Variants of a helical minibinder against an HxlR-type helix-turn-helix protein

The target is an HTH hxlR-type domain-containing protein, and the sequence used here may cover just one domain of it. Its site combines an arginine-rich helical surface, short stretches of strand, the N-terminal tail and a proline-rich loop.

Target sequence: MIPTITRGDAMIDVNTLPACPVETTLTLISDKWKILIVRDLLTGTKRFSELRRSIGHISQKVLTSNLRQMEADGLVHREVYPEVPPRVEYSLTDTGHSLKTVIDALWNWGEDYKAKLAA

Starting binder, 75 residues: SMTIQELIQQIENIAAYIDYLKEQLEQAEKELRKNPGSKELKKIKKMIKEEIKKSKKMKYDTKIQLKEKIKEEFQ

Predicted structure:
Amino acid sequence: MIPTITRGDAMIDVNTLPACPVETTLTLISDKWKILIVRDLLTGTKRFSELRRSIGHISQKVLTSNLRQMEADGLVHREVYPEVPPRVEYSLTDTGHSLKTVIDALWNWGEDYKAKLAA
Amino acid sequence: SMTIQELIQQIENIAAYIDYLKEQLEQAEKELRKNPGSKELKKIKKMIKEEIKKSKKMKYDTKIQLKEKIKEEFQ
Repeated sequence: MIPTITRGDAMIDVNTLPACPVETTLTLISDKWKILIVRDLLTGTKRFSELRRSIGHISQKVLTSNLRQMEADGLVHREVYPEVPPRVEYSLTDTGHSLKTVIDALWNWGEDYKAKLAA
Repeated sequence: SMTIQELIQQIENIAAYIDYLKEQLEQAEKELRKNPGSKELKKIKKMIKEEIKKSKKMKYDTKIQLKEKIKEEFQ
């Protein structure tokens, strides 16, 4: 079993965040992929291939970089289980889960918008 | 036997593990720069490099299985 080297966790320095709270939120999730990753992880823990399949049309490189950034931002947790090959799973942290209300608001607004266009 | 879809999923999951190991290697190298004489960190770095090598071989072998499975199903 490979010993895990814990990253010196780079907590977000609050002094680097925008003063506007809306802009702060956008800094964390404005990438279209990050919102979709949160959406899919709200339903439970996923392996890489499961996320790639449920999001669709995302390259391995782009998904990897987004997951790495979201882990650094404290939104996503990555867990490695010892097996052959070791299983890598992704889940939301408590902070990541707190974005549910934001996702629900986006979803509801989008549904209303589409309904108006179809009328 | 594994389906084409299962082989593709396995390749993607091994690649994710290799990405994790590369991050661990990067961190080990960073910590070793802080403590250059650490025999423990040097050992960990070596173990991570070996695991990356094994995982790349596993990925390659799985790609060969996928290629063979595609040939079986499209002949």

Every structure and binding outcome here comes from computation, with nothing measured.

The binder's first helix runs from target Ser49 and Arg52, past Phe48 and Thr64, to Arg68 and Arg78. Its second helix meets the target's tail and Pro85. Each variant is built on and compared with the current lead, initially the starting binder. Replaced residues always belong to the binder.

The first variant changes Ala16 to Asp, where the alanine rests against target Phe48. It ranks lower and is set aside. No reliable bound structure emerges, but a charged group is probably a poor neighbor for that aromatic ring.

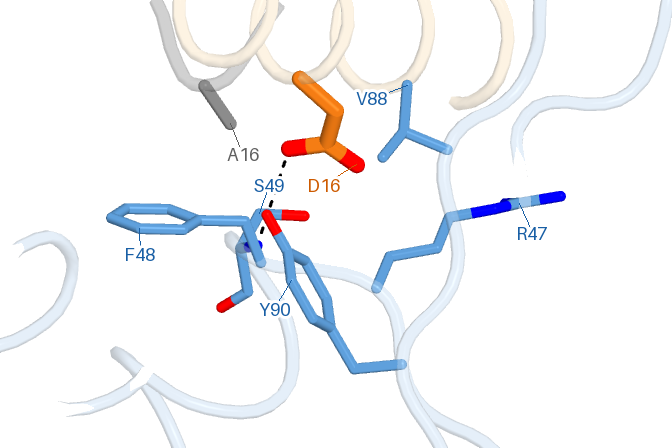
Ala16 to Asp near target Phe48 and Val88, with the old side chain gray, the new one orange and target residues blue. Throughout, dashed lines are the polar contacts of just the one model drawn; the description keeps to bonds found in a majority of the models.

Next come Glu12 to Asn and Glu26 to Val. Glu12 forms a salt bridge with target Arg52, while Glu26 grazes target Arg68. Predicted binding is greatly reduced, and the binder cannot be placed with confidence. Removing acids from a basic surface may be responsible, though the replacements cannot be judged separately.

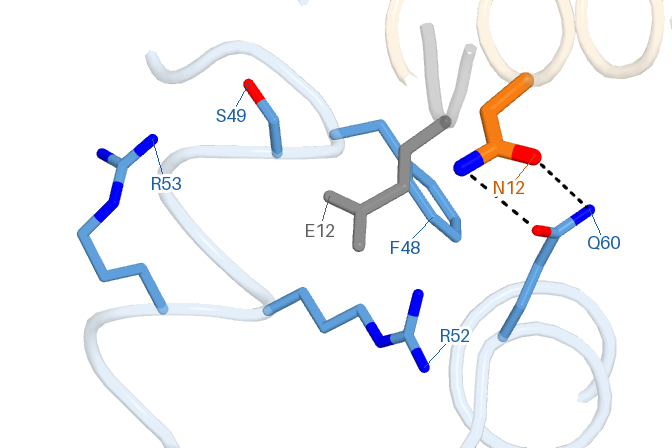
Glu12 to Asn, with target Phe48, Arg52 and Gln60.

Glu23 to Gln is paired with Glu51 to Met. Glu23 makes salt bridges to target Arg7, Arg68 and Arg78, and Glu51, on the second helix, touches target Ile2. This variant ranks far lower, with no dependable model of the complex. Neutralizing the arginine cluster's partner is a plausible but unisolated cause.

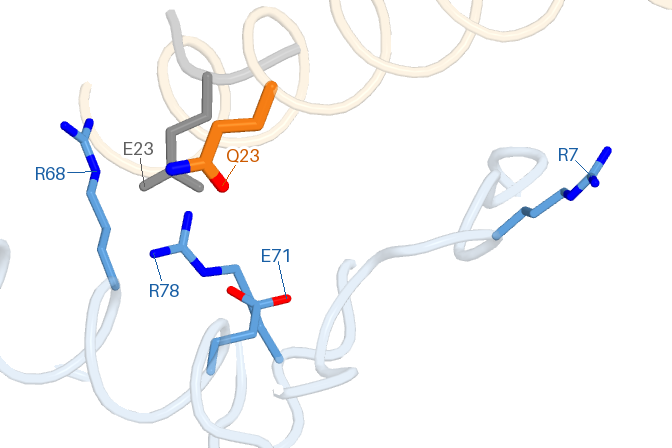
Glu23 to Gln among target Arg7, Arg68, Glu71 and Arg78.

Gln9 to Asp and Gln27 to Leu alter opposite ends of the first helix's contact face. Gln9 lies against target Ser49, and Gln27 against target Ile5 and Arg7. The pair is predicted to improve binding greatly and becomes the current lead. Both positions keep their neighbors, and Asp9 adds a salt bridge to target Arg53, which may contribute to the joint gain.

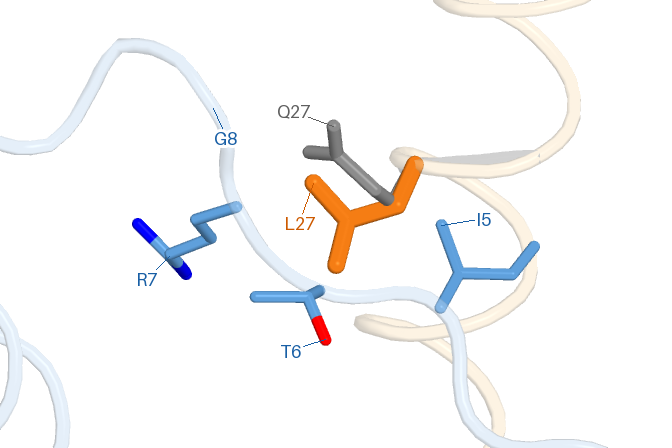
Gln27 to Leu beside target Ile5 and Arg7.

Asp19 to Leu changes a mid-helix residue that hydrogen bonds to target Thr64. The variant is expected to be a weaker binder and is dropped. Leucine still touches the threonine but cannot bond to its hydroxyl, suggesting that this spot suits a polar partner.

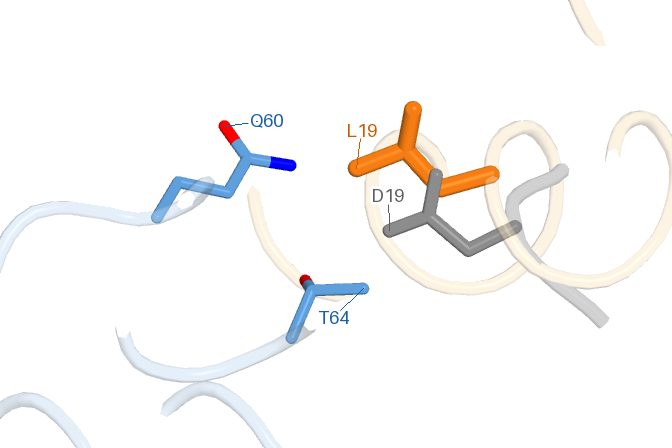
Asp19 to Leu, with target Gln60 and Thr64.

Glu23 to Arg comes with Met47 to Val. In the current lead, Glu23 pairs with target Arg68 and Arg78, although target Glu71 is close, and Met47 covers target Ile2 and Pro3. Predicted binding falls sharply. Arg23 puts positive charge beside target Arg68, the shorter Val47 reaches only Pro3, and binder Asp19 loses its hydrogen bond to target Thr64. Repulsion and thinner packing could both matter.

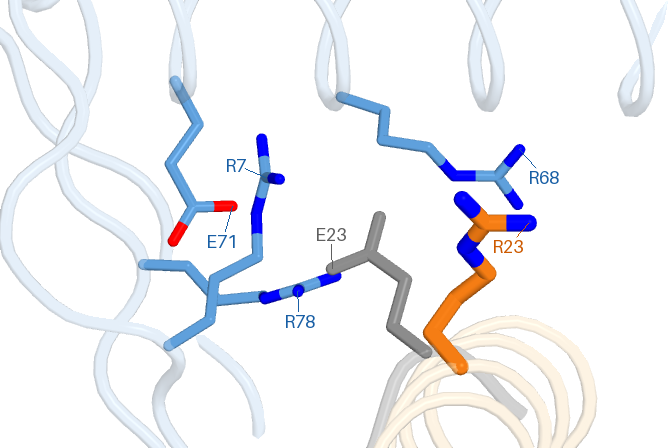
Glu23 to Arg, with target Arg68, Glu71 and Arg78.

The next variant combines Glu12 to Phe with Leu27 to Gln, restoring the starting residue there. Glu12 is salt-bridged to target Arg52, and Leu27 contacts target Ile5 and Arg7. It ranks higher and takes over as the current lead. Phe12 nestles among target Phe48, Ser49, Arg52 and Gln60, while Gln27 retains the Ile5 contact. Binder Asn13 now packs against target Ser49, and binder Glu26 pairs with target Arg68. Broad aromatic packing may outweigh the lost salt bridge, but its share is not isolated.

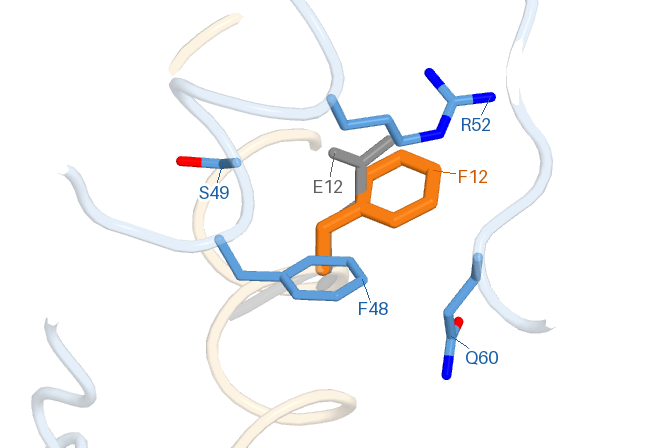
Glu12 to Phe among target Phe48, Ser49, Arg52 and Gln60.

Asp9 to Ser is tried with Tyr20 to Gln. Asp9 touches target Ser49 and pairs with Arg53, while Tyr20 lies across the target's strand residues Arg78 and Val80. A much weaker binder is expected, and its placement is uncertain. The loss of the charge, the ring or both could explain this.

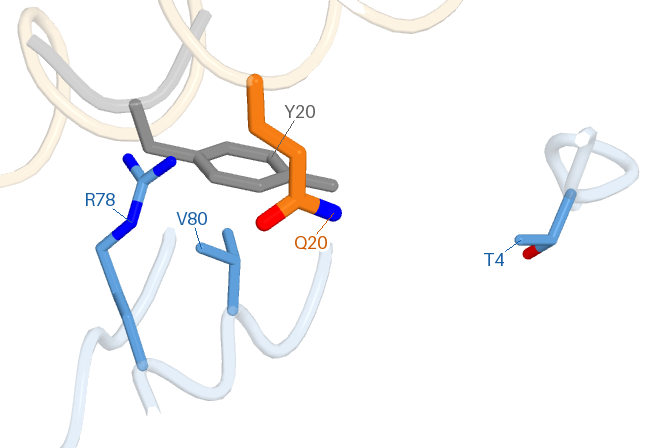
Tyr20 to Gln near target Thr4, Arg78 and Val80.

Asp9 to Tyr changes the same salt-bridging residue, alongside Ala15 to Gln, where alanine just brushes target Gln60. The combination is predicted to impair binding severely. Tyr9 contacts target Ser49 and Arg53 without a charge pair. Gln15 settles against target Gln60, while binder Phe12 loses touch with target Phe48 and Gln60. The new packing apparently fails to repay these losses.

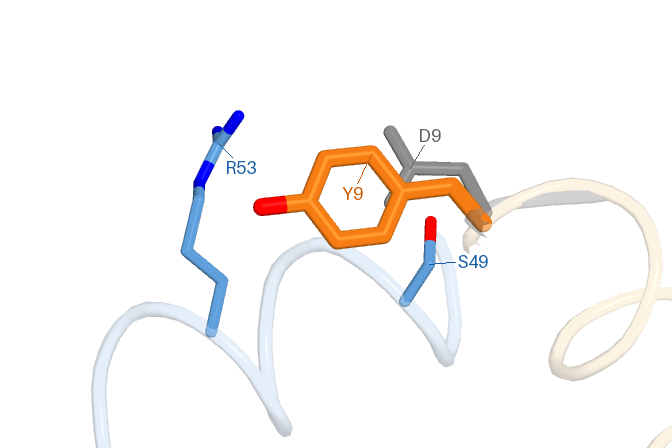
Asp9 to Tyr beside target Ser49 and Arg53.

Asp9 to Gly, made alone, removes the side chain facing target Ser49 and Arg53. Predicted binding is reduced. Glycine scarcely reaches the serine, and although binder Gln5 now meets the arginine, that seems an inadequate substitute for the salt bridge.

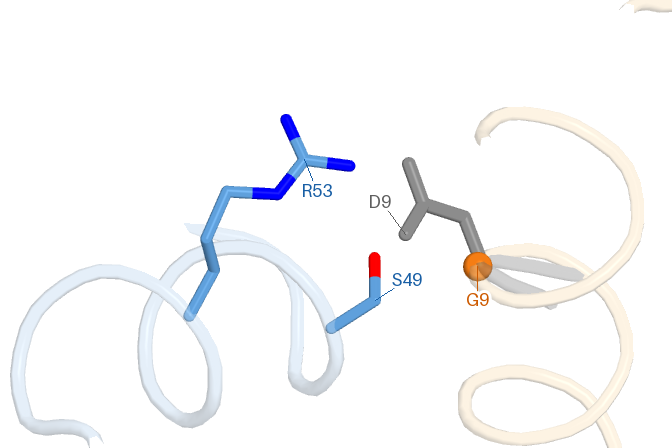
Asp9 to Gly, with target Ser49 and Arg53.

Asp9 to Glu lengthens the acid paired with target Arg53, and Met47 to Phe puts a ring where methionine meets target Ile2 and Pro3. The variant ranks far lower. Glu9 preserves the salt bridge, whereas Phe47 shifts to target Met1. The binder gains contacts with the proline-rich loop, but its Asn13 loses target Arg47. Altered tail packing or acid geometry might be at fault, and the contacts do not settle which.

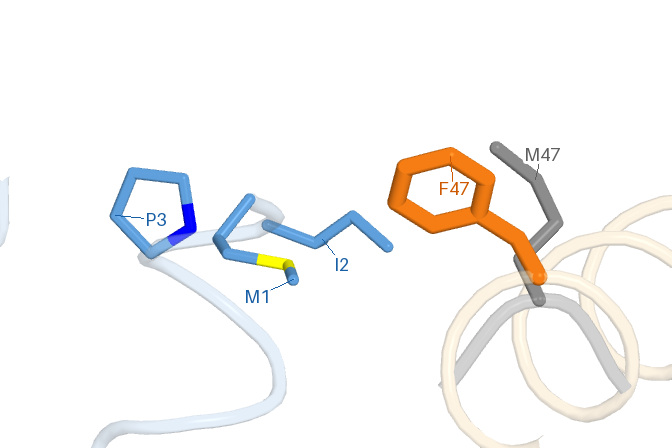
Met47 to Phe near target Met1, Ile2 and Pro3.

Asp9 to Gln returns the starting residue to the position facing target Ser49 and Arg53. Predicted binding drops steeply. Gln9 still touches the serine but makes no salt bridge, and binder Asn13 loses its packing on that serine. This single replacement supports a role for the charge, though it is unclear why glutamine fares worse than glycine.

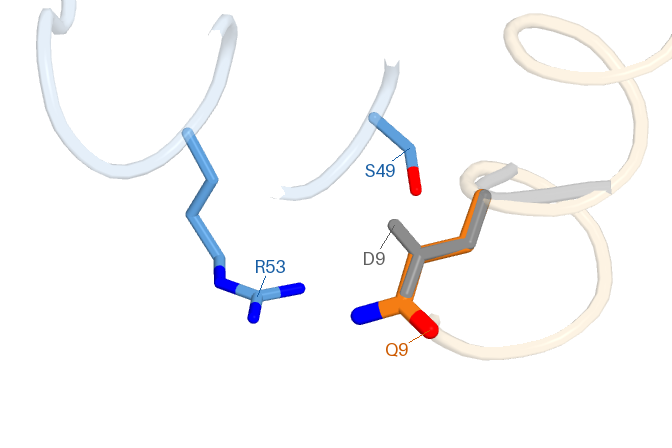
Asp9 to Gln next to target Ser49 and Arg53.

Gln5 to Met accompanies Phe12 to Tyr. Gln5 skims target Arg53, and Phe12 sits among target Phe48, Ser49, Arg52 and Gln60. Predicted binding is essentially unchanged, so the current lead stays. Both new residues reproduce the old contacts, suggesting that either ring fits position 12.

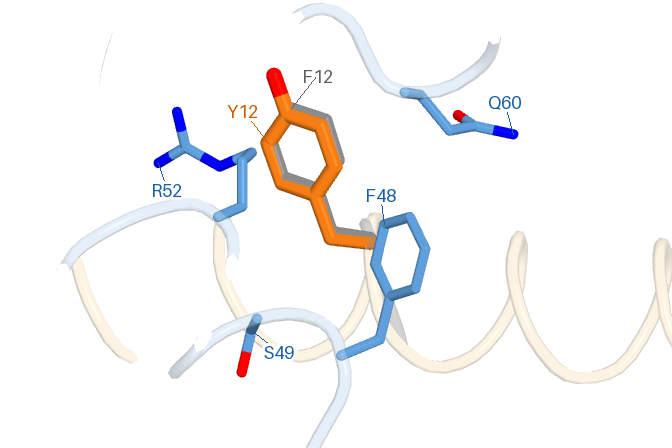
Phe12 to Tyr, with target Phe48, Ser49, Arg52 and Gln60.

Glu51 to Asn shortens and neutralizes a side chain resting on target Ile2. It ranks about level and is not kept. Asn51 maintains the contact, and binder Gln24 gains packing on target Ile5. Charge appears dispensable beside this nonpolar neighbor.

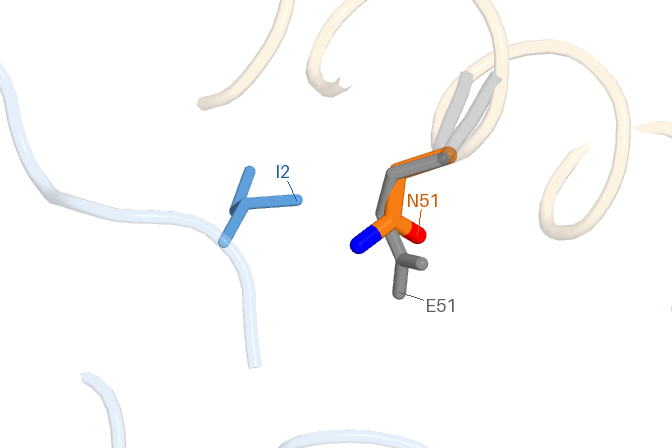
Glu51 to Asn beside target Ile2.

Asn13 to Asp changes a residue that touches target Arg47 and hydrogen bonds to the backbone and side chain of target Ser49. This is expected to be a stronger binder and becomes the current lead. Asp13 keeps the serine bonds, though not the arginine contact. Binder Ile14, Ala16 and Tyr17 gain packing on target Pro86, Val88 and Pro82, respectively. A carboxylate may be the better hydrogen-bond acceptor here, and the helix may seat more closely.

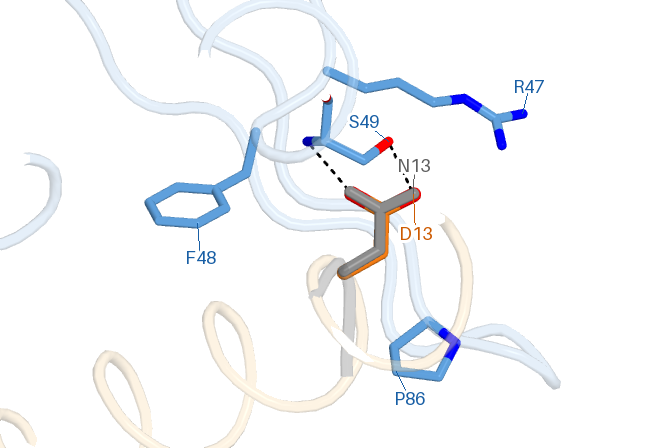
Asn13 to Asp near target Arg47, Phe48, Ser49 and Pro86.

Tyr20 to Thr is combined with Gln24 to Leu. Tyr20 hydrogen bonds to target Thr4 and covers Arg78 and Val80, while Gln24 bonds to the backbone of target Ile5. Predicted binding holds about steady, and the pair is not carried forward. Thr20 touches and hydrogen bonds to target Arg78, Leu24 only grazes the tail, and binder Met47 loses target Ile2. The new bond may offset the lost contacts.

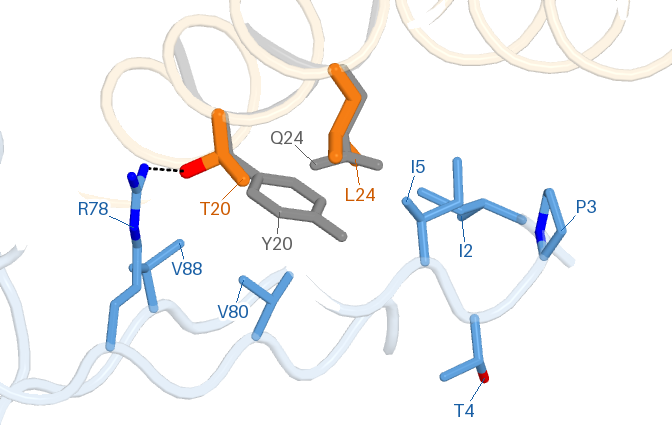
Tyr20 to Thr and Gln24 to Leu, with target Ile2, Thr4, Ile5, Arg78 and Val80.

The best design overall carries Gln9 to Asp, Glu12 to Phe and Asn13 to Asp. It ranks far higher than the start, and its interface is confidently predicted.

Final sequence: SMTIQELIDQIFDIAAYIDYLKEQLEQAEKELRKNPGSKELKKIKKMIKEEIKKSKKMKYDTKIQLKEKIKEEFQ

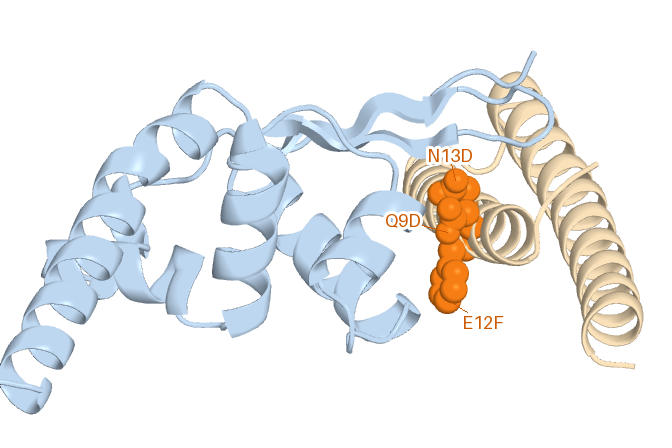
The whole final complex, with the target pale blue, the binder pale orange and side chains that differ from the start as orange spheres.

The predictions favor a first helix that combines well-placed acids with nonpolar packing. Around target Ser49, they favor binder Asp9 for pairing with target Arg53, Asp13 for accepting the serine's hydrogen bonds, and probably Phe or Tyr at position 12 against target Phe48 and Arg52. Farther along, they prefer alanine to an acid at 16 and a hydrogen-bonding aspartate to leucine at 19. Combined replacements also argue, less directly, for keeping binder Glu23 at the target's arginine cluster and Met47 on its tail.

Binder positions 5 and 51 show some latitude, as do 20 and 24 when changed together to Thr and Leu. The main things to avoid are a neutral residue at 9, an acid at 16, the loss of hydrogen bonding at 19 and, most likely, a neutral or positive side chain at 23.